The target is a VHS domain-containing protein from Rhabditida.

Target sequence: MPIFGEAPSPYDETVEKVTAETCTTENWTLILDICDRVIADQNKGAKLCLLSVKKRLNHRDPHVVLLALSLLDSLWSNCGVAFRREVSSREFSQELSFKATHVSWEHFIDMR

Starting minibinder: MEEEIRRLIRRLERLVEEAEREEDEERKIYLAISIIKNVYVLLERAIDVPSEELRREVERAVEEAAERVRRMLEELIERQRRR

The two are predicted to dock like this:
Amino acid sequence: MPIFGEAPSPYDETVEKVTAETCTTENWTLILDICDRVIADQNKGAKLCLLSVKKRLNHRDPHVVLLALSLLDSLWSNCGVAFRREVSSREFSQELSFKATHVSWEHFIDMR
Amino acid sequence: MEEEIRRLIRRLERLVEEAEREEDEERKIYLAISIIKNVYVLLERAIDVPSEELRREVERAVEEAAERVRRMLEELIERQRRR
């Protein structure tokens, strides 16, 4: 069993760029480029992209998390039924439930 | 500024009610994503609020929304498992 971090995804670099803590607002050009790439990657794009997004959702910086949620919202809206099914999976629903359990005012203030 | 934060609280409350009423699993998941996103927006906007009263309102709204979303998702996960 591996003891190191998450498996790499070809989407990691681009997803990290659009969710970087230095982004003050959404970078719509990059977000839409990611959506186009997911569509072009057909059967594999949704899962591979979501793998990268899940890593950013687990980031310690709440601003990174907010940008990742905005990216996730955009991917849901633009990447078709394959992406929506992947996000609606039991595995991802468990991740969302975990995220909801760990959001609080004190946690958010401490992470700033 | 104070009015904007109260509008965000009301938006959050409406989203939670909508998600609880939603019967479609995909729509419920999307609404859950939207609720969590709006919690982060609300917390970010409220970080510098000088009013202790408003800060407590934000804390209560966030805790309530988070608990209801968590409960909703756990029920959905259990339904998915039984299928």

Every structure and binding outcome described here is a computational prediction, not a measurement.

## Mutant 1: Y40W

Problem: Binder Y40, on helix 2, rests against target P62, V65, L66, L69, V103 and F108. How does Y40W compare with the incumbent, the best design so far, which here is the starting sequence?

Solution: Predicted affinity is much lower. Tryptophan keeps those neighbors and adds target M111, but binder E26 loses its salt bridge to target R84, and binder E44 its hydrogen bond to target H63. The larger ring may shift the whole helix.

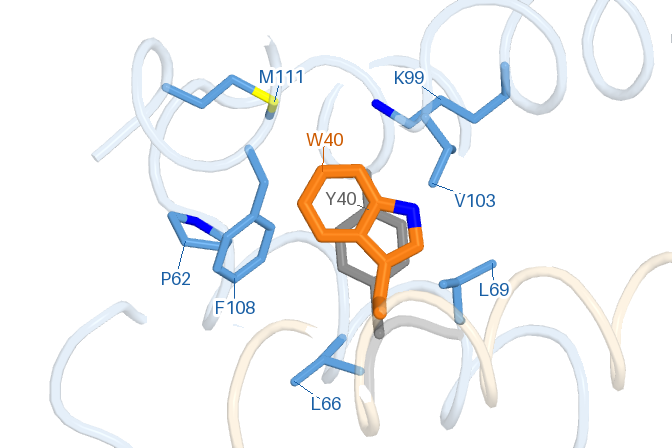
Y40W near target L66, L69 and F108, with the old side chain gray, the new one orange and target residues blue. Only one of the repeated predictions is pictured each time, with dashes for its possible hydrogen bonds; only those that persist from model to model count as bonds in the text.

## Mutant 2: I47Y

Problem: At the end of helix 2, binder I47 touches target I109 and R112. What does I47Y do?

Solution: Predicted affinity is about the same, and the incumbent stays. Tyrosine lies against target F108 and I109, apparently trading one contact for a comparable one.

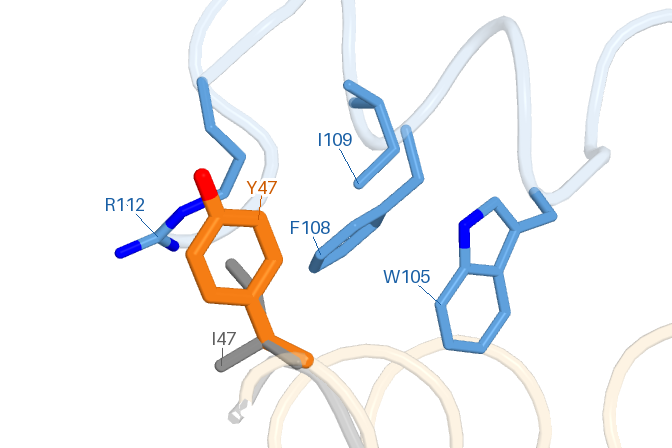
I47Y beside target F108, I109 and R112.

## Mutant 3: E26N+A66F+R70F

Problem: Binder E26 pairs with target R84. On helix 3, binder A66 grazes target A100 and V103, and binder R70 grazes target S97, A100 and T101. How does E26N+A66F+R70F fare?

Solution: It comes out behind in the prediction. Asparagine meets target W76 without the salt bridge, and both phenylalanines settle against the target, while binder V39 leaves target V103. Lost charge pairing or crowding could be responsible.

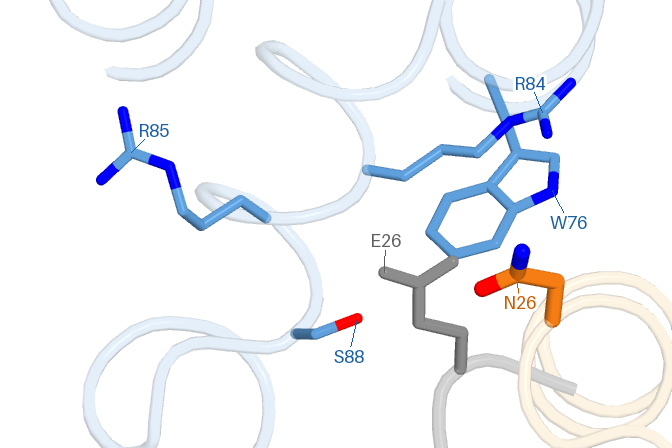
E26N near target W76 and R84.

## Mutant 4: E26Q+K37L+Y40D

Problem: Binder E26 and K37 form salt bridges with target R84 and D73, respectively, and binder Y40 covers the patch around target L66 and L69. What follows from E26Q+K37L+Y40D?

Solution: Predicted affinity is far lower, and the binder cannot be placed reliably. Burying aspartate among hydrophobic residues is a plausible cause, but both salt bridge partners change too.

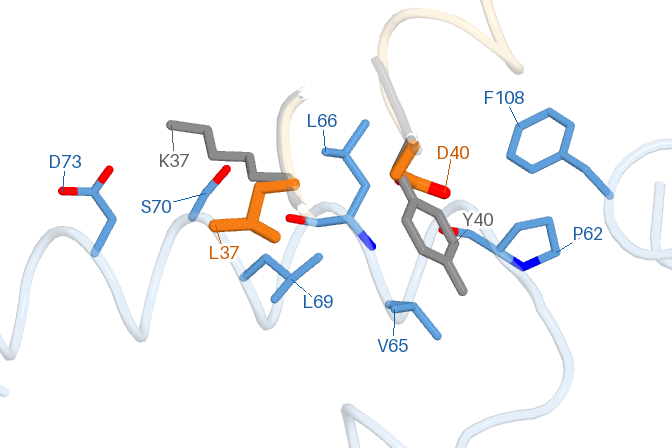
Y40D and K37L, overlaid on the earlier design's pose, near target L66, L69 and D73.

## Mutant 5: L43F+R70M+L76P

Problem: Binder L43, on helix 2, contacts target W105 and F108. Binder R70 lies lightly against target S97, A100 and T101, and binder L76 brushes target S93. Where does L43F+R70M+L76P land?

Solution: The prediction puts it behind. Phenylalanine adds target V103 and S104, methionine meets target T101, and proline has no consistent partner. Proline may distort helix 3, whose V58 and I77 each lose a contact, though its effect is not isolated.

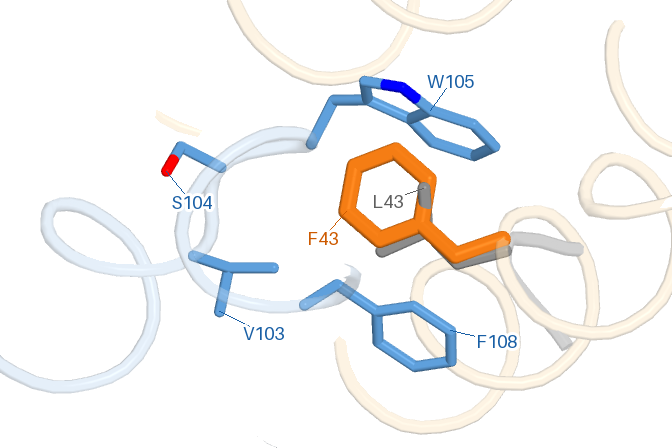
L43F among target V103, S104, W105 and F108.

## Mutant 6: L43M

Problem: Binder L43 sits against the rings of target W105 and F108. What happens with L43M alone?

Solution: Predicted affinity is higher, and this becomes the incumbent. Methionine keeps both partners, and binder R70 settles on target T101, although other contacts disappear, including the salt bridge from binder E26. The contacts do not explain the gain; a flexible, unbranched chain may simply fit the rings better.

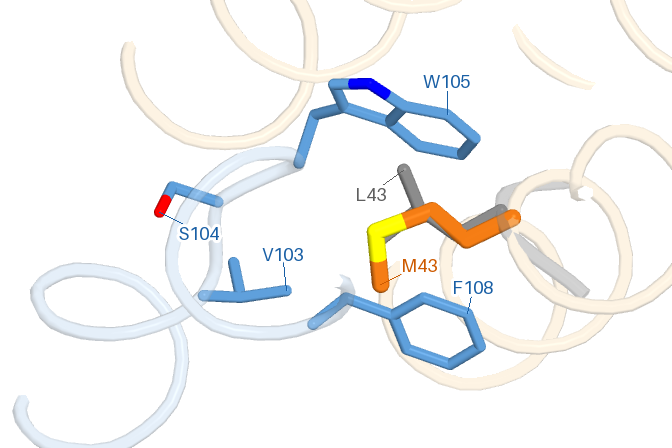
L43M against target W105 and F108.

## Mutant 7: E26M+I47A

Problem: In the incumbent, binder E26 touches target W76, and binder I47 touches target F108, I109 and R112. What is the effect of E26M+I47A?

Solution: It comes out ahead in the prediction, and both substitutions carry forward. Methionine spreads over target W76, R84 and R85, where arginine stems offer nonpolar surface. Alanine's backbone hydrogen-bonds to target R112, which also gains a salt bridge with binder D48, perhaps because the smaller side chain makes room. Either substitution could account for the gain.

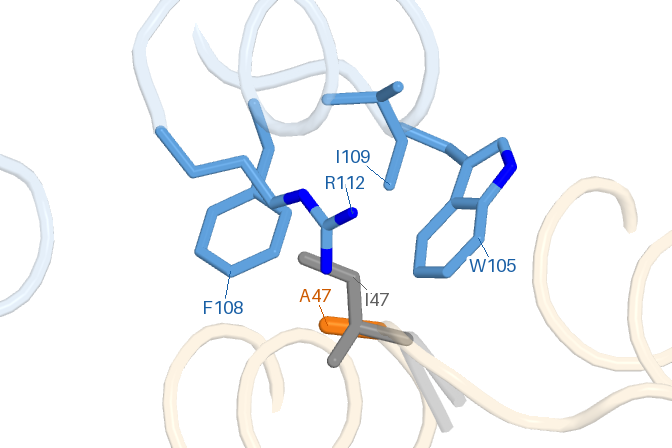
I47A near target F108, I109 and R112.

## Mutant 8: M26E+K37Y+M43L

Problem: Binder M26 covers target W76, R84 and R85; binder K37 touches target L69 and S70 and pairs with D73; binder M43 meets target V103, W105 and F108. How does M26E+K37Y+M43L compare?

Solution: Predicted affinity is much lower. Glutamate regains target R84 as a salt bridge partner, but tyrosine turns toward target L66 and L69, and binder A47 loses target R112. Undoing two accepted substitutions may contribute, as may the bulk at binder position 37.

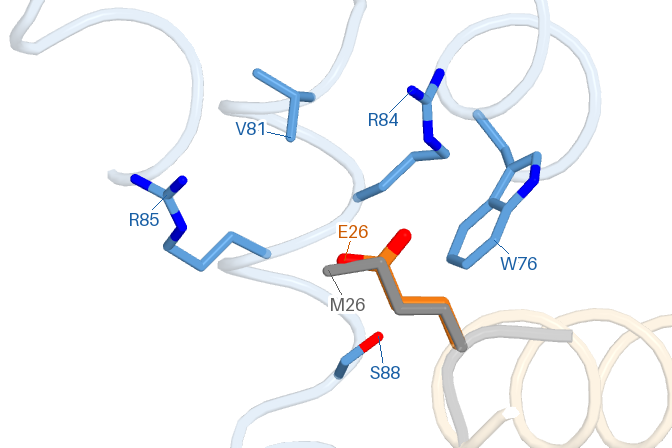
M26E near target W76, R84 and R85.

## Mutant 9: M43P+E44R

Problem: Binder M43 contacts target V103, W105 and F108, while neighboring binder E44 hydrogen-bonds to target H63. What about M43P+E44R?

Solution: This mutant falls far behind in the prediction. Arginine keeps the hydrogen bond and reaches target M111, but proline retains only target F108, and binder A46 leaves target W105. Proline lacks the backbone hydrogen that a helix needs, making it the likelier cause.

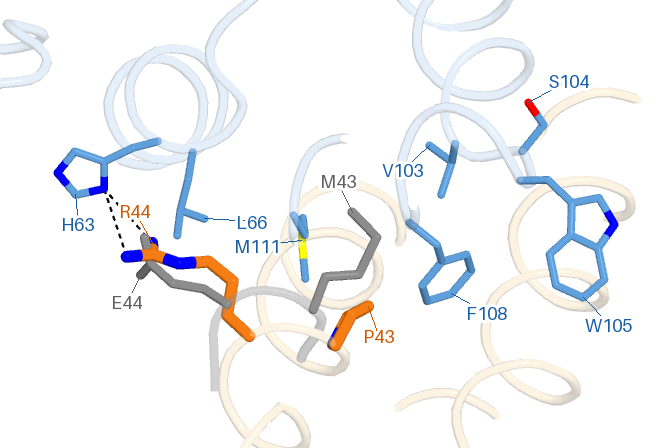
M43P and E44R near target H63, W105 and F108.

## Mutant 10: K37H

Problem: Binder K37 lies along target L69 and S70 and forms a salt bridge with target D73. What does K37H change?

Solution: Predicted affinity barely moves, so lysine stays. Histidine touches target L66 and L69 and hydrogen-bonds to S70. The salt bridge seems replaceable when other contacts compensate.

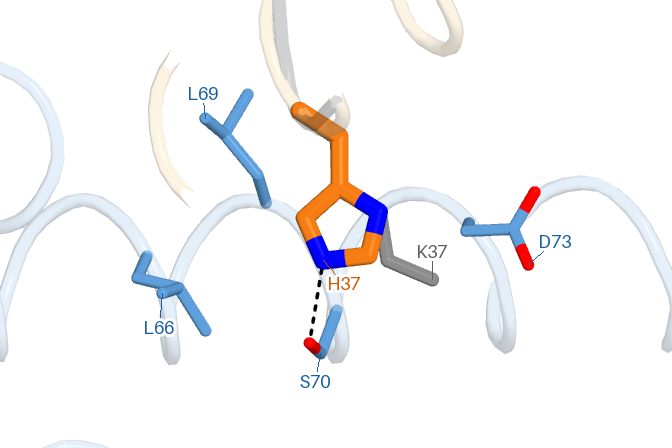
K37H among target L66, L69, S70 and D73.

## Mutant 11: K37G

Problem: Binder K37 still spans target L69, S70 and D73. How does K37G fare?

Solution: Predicted affinity is far lower. Glycine only skims target V65 and L69, and binder Y40 loses target L66 and L69. Unlike histidine, glycine offers no replacement packing, and it probably loosens the helix as well.

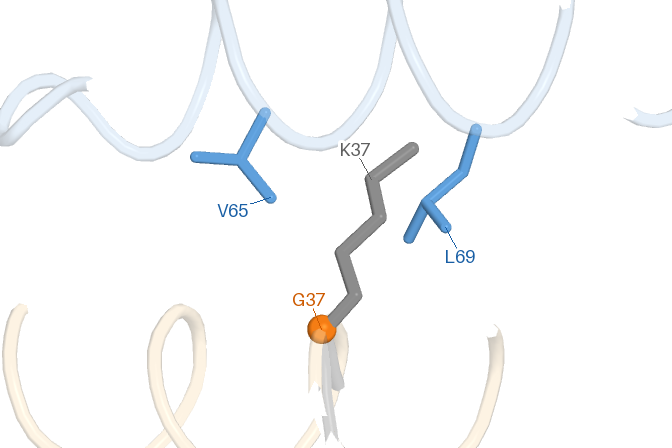
K37G near target V65 and L69, with the old binder overlaid on the new pose.

## Mutant 12: M43W+R55M+E74L

Problem: Binder M43 touches target V103, W105 and F108. On helix 3, binder R55 leans on target W105, and binder E74 hydrogen-bonds to target S97. What comes of M43W+R55M+E74L?

Solution: It trails in the prediction. Tryptophan hydrogen-bonds to the backbone of target V103, but the other two new residues hardly reach their partners. Binder Y40, A46 and A47 each lose a contact, suggesting that the large ring crowds its neighbors, though the substitutions cannot be separated.

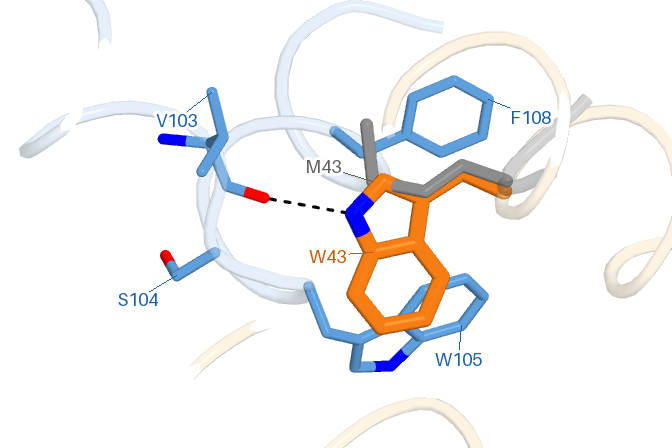
M43W beside target V103, S104, W105 and F108.

## Mutant 13: E74D+Q80R

Problem: Binder E74 hydrogen-bonds to target S97. Binder Q80, late in helix 3, bonds to the backbone of target S88 and touches R90. How does E74D+Q80R compare?

Solution: The prediction has it level with the incumbent, which stays. Both hydrogen bonds survive, and arginine exchanges packing on target R90 for a bond to target S93. These polar replacements appear to do equivalent work.

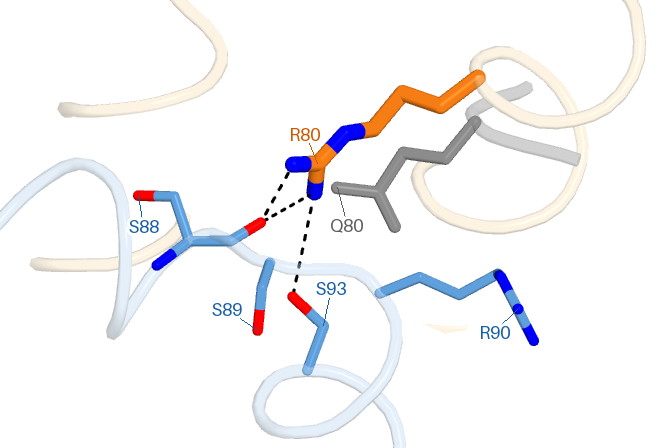
Q80R near target S88, R90 and S93.

## Mutant 14: V39W

Problem: Binder V39, on helix 2, makes only slight contact with target V103. What does V39W do?

Solution: Predicted affinity is lower. Tryptophan presses on target A100 and V103, but binder Y40 loses target L69 and V103, and binder E44 no longer bonds to target H63. The added bulk seems to displace more useful contacts.

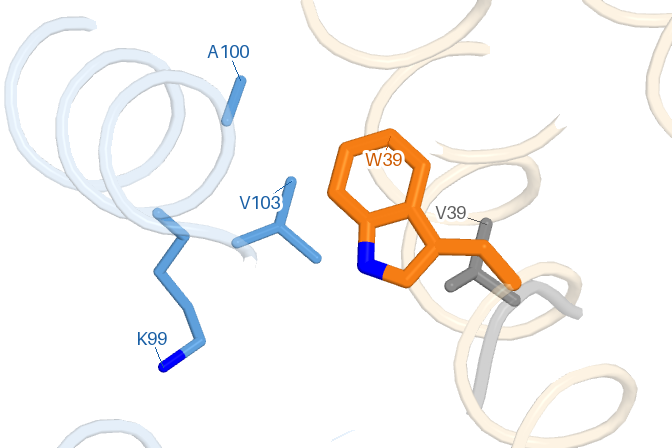
V39W near target K99, A100 and V103.

## Mutant 15: I29L

Problem: Early in helix 2, binder I29 contacts target V87 and S88. What is the effect of I29L?

Solution: Predicted affinity is essentially unchanged, and the incumbent remains. Leucine adds target W76, while binder Q80 stops packing against target R90. The two similarly sized hydrophobic side chains seem interchangeable here.

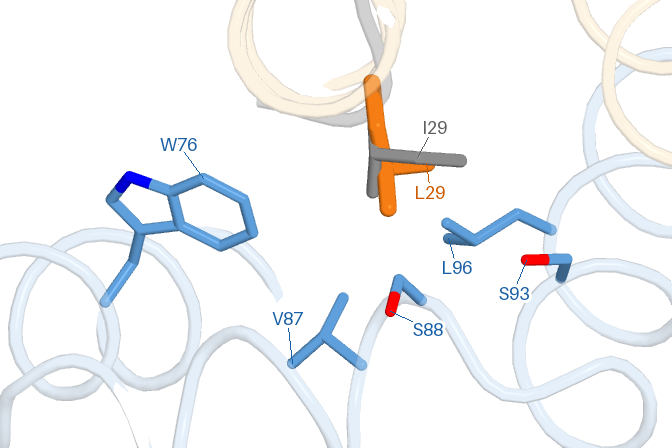
I29L beside target W76, V87 and S88.

## Mutant 16: I29T+I36L+V41A

Problem: Along helix 2, binder I29 touches target V87 and S88, binder I36 touches target L69 and L96, and binder V41 touches target L66. Where does I29T+I36L+V41A land?

Solution: It comes out ahead in the prediction and becomes the incumbent. Threonine adds target W76, leucine trades target L96 for A100, and alanine keeps target L66. Binder V39 and A66 now rest on target V103, and binder E63 bonds to the backbone of target W105. Trimming side chains may let the helices sit closer, but no single substitution can be credited.

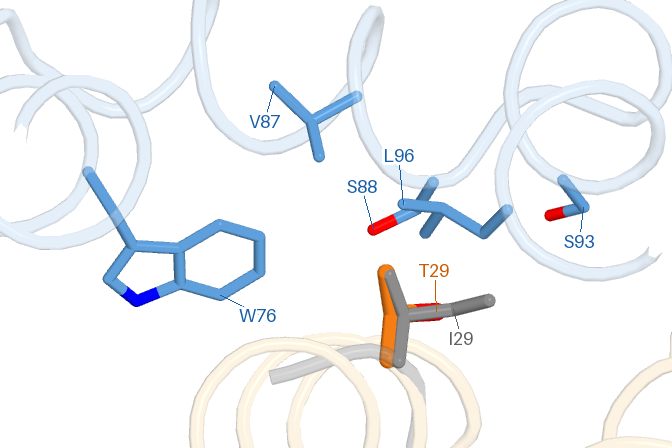
I29T near target W76, V87 and S88.

## Mutant 17: K37Y+Y40V

Problem: Binder K37 contacts target L69, S70 and D73, and binder Y40 covers target P62, V65, L66, L69 and V103. What happens with K37Y+Y40V?

Solution: Predicted affinity is lower. The new tyrosine touches target L66 and L69 without a salt bridge, and valine reaches only target L66. A ring one turn away probably cannot fill the space vacated at binder position 40.

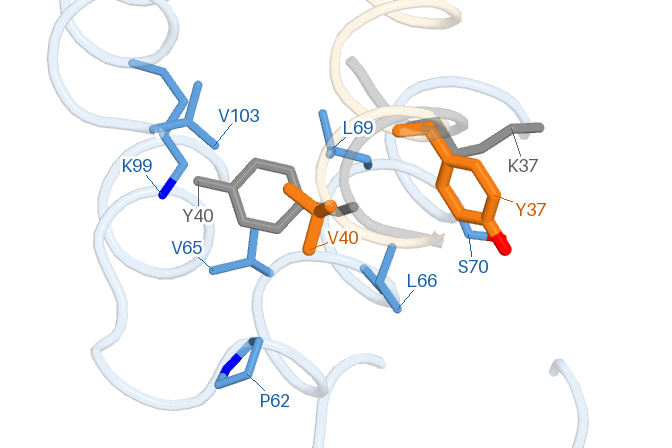
Y40V and K37Y near target P62, V65, L66 and L69.

## Mutant 18: R55D+E59Q

Problem: Binder R55 and E59 both lie against target W105. How does R55D+E59Q fare?

Solution: The prediction shows a near tie, so neither substitution is kept. Both new residues still touch target W105, suggesting that charge matters little here.

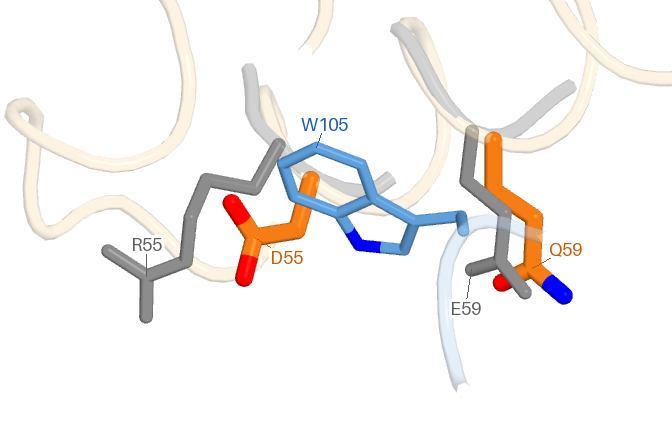
R55D and E59Q beside target W105.

## Mutant 19: E74T

Problem: Binder E74 hydrogen-bonds to target S97. What does E74T change?

Solution: Predicted affinity is about the same, and the incumbent holds. Threonine only brushes target S97, so the hydrogen bond appears to contribute little.

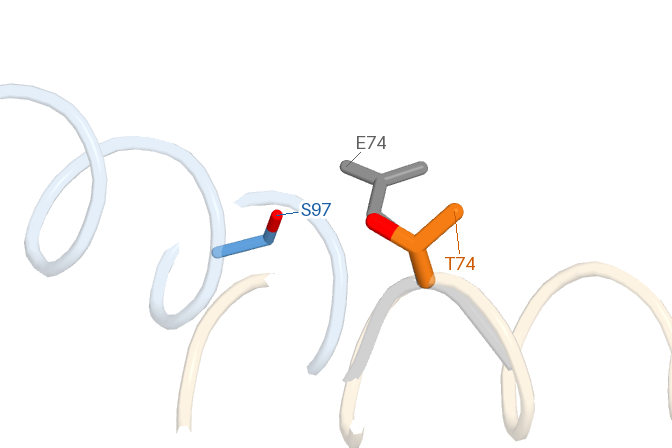
E74T beside target S97.

## What the predictions favor

The best design is mutant 16, carrying E26M+I29T+I36L+V41A+L43M+I47A. Its predicted affinity is far higher than that of the start, and its interface is modelled with confidence.

Final sequence: MEEEIRRLIRRLERLVEEAEREEDEMRKTYLAISILKNVYALMERAADVPSEELRREVERAVEEAAERVRRMLEELIERQRRR

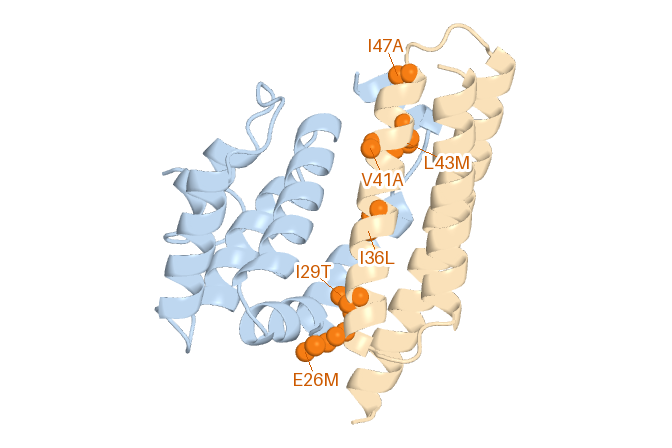
The final complex, with the target pale blue, the binder pale orange and side chains that differ from the start as orange spheres.

The predictions favor a closely fitted, largely hydrophobic face on binder helix 2. Binder position 40 prefers tyrosine over the patch around target L66 and L69: tryptophan falls behind alone, and aspartate and valine do so in combinations. Binder position 37 needs a side chain that packs on target L69 and offers a polar contact, with lysine and histidine both serving. At binder position 43, methionine against target W105 and F108 is the only improvement isolated by a single substitution.

With support from combined substitutions only, the predictions also favor binder M26 near target W76, binder A47 beside target R112, and the set of binder T29, L36 and A41. Binder Y30, I33, L73 and I77 contact the target in both the starting and final designs but are never varied. Binder positions 55, 59, 74 and 80 tolerate the polar replacements tried.

The predictions argue against tryptophan at binder positions 39 and 40, glycine at 37 and, less directly, proline within the helices. Extra contacts from a large side chain are not expected to help when its neighbors lose theirs.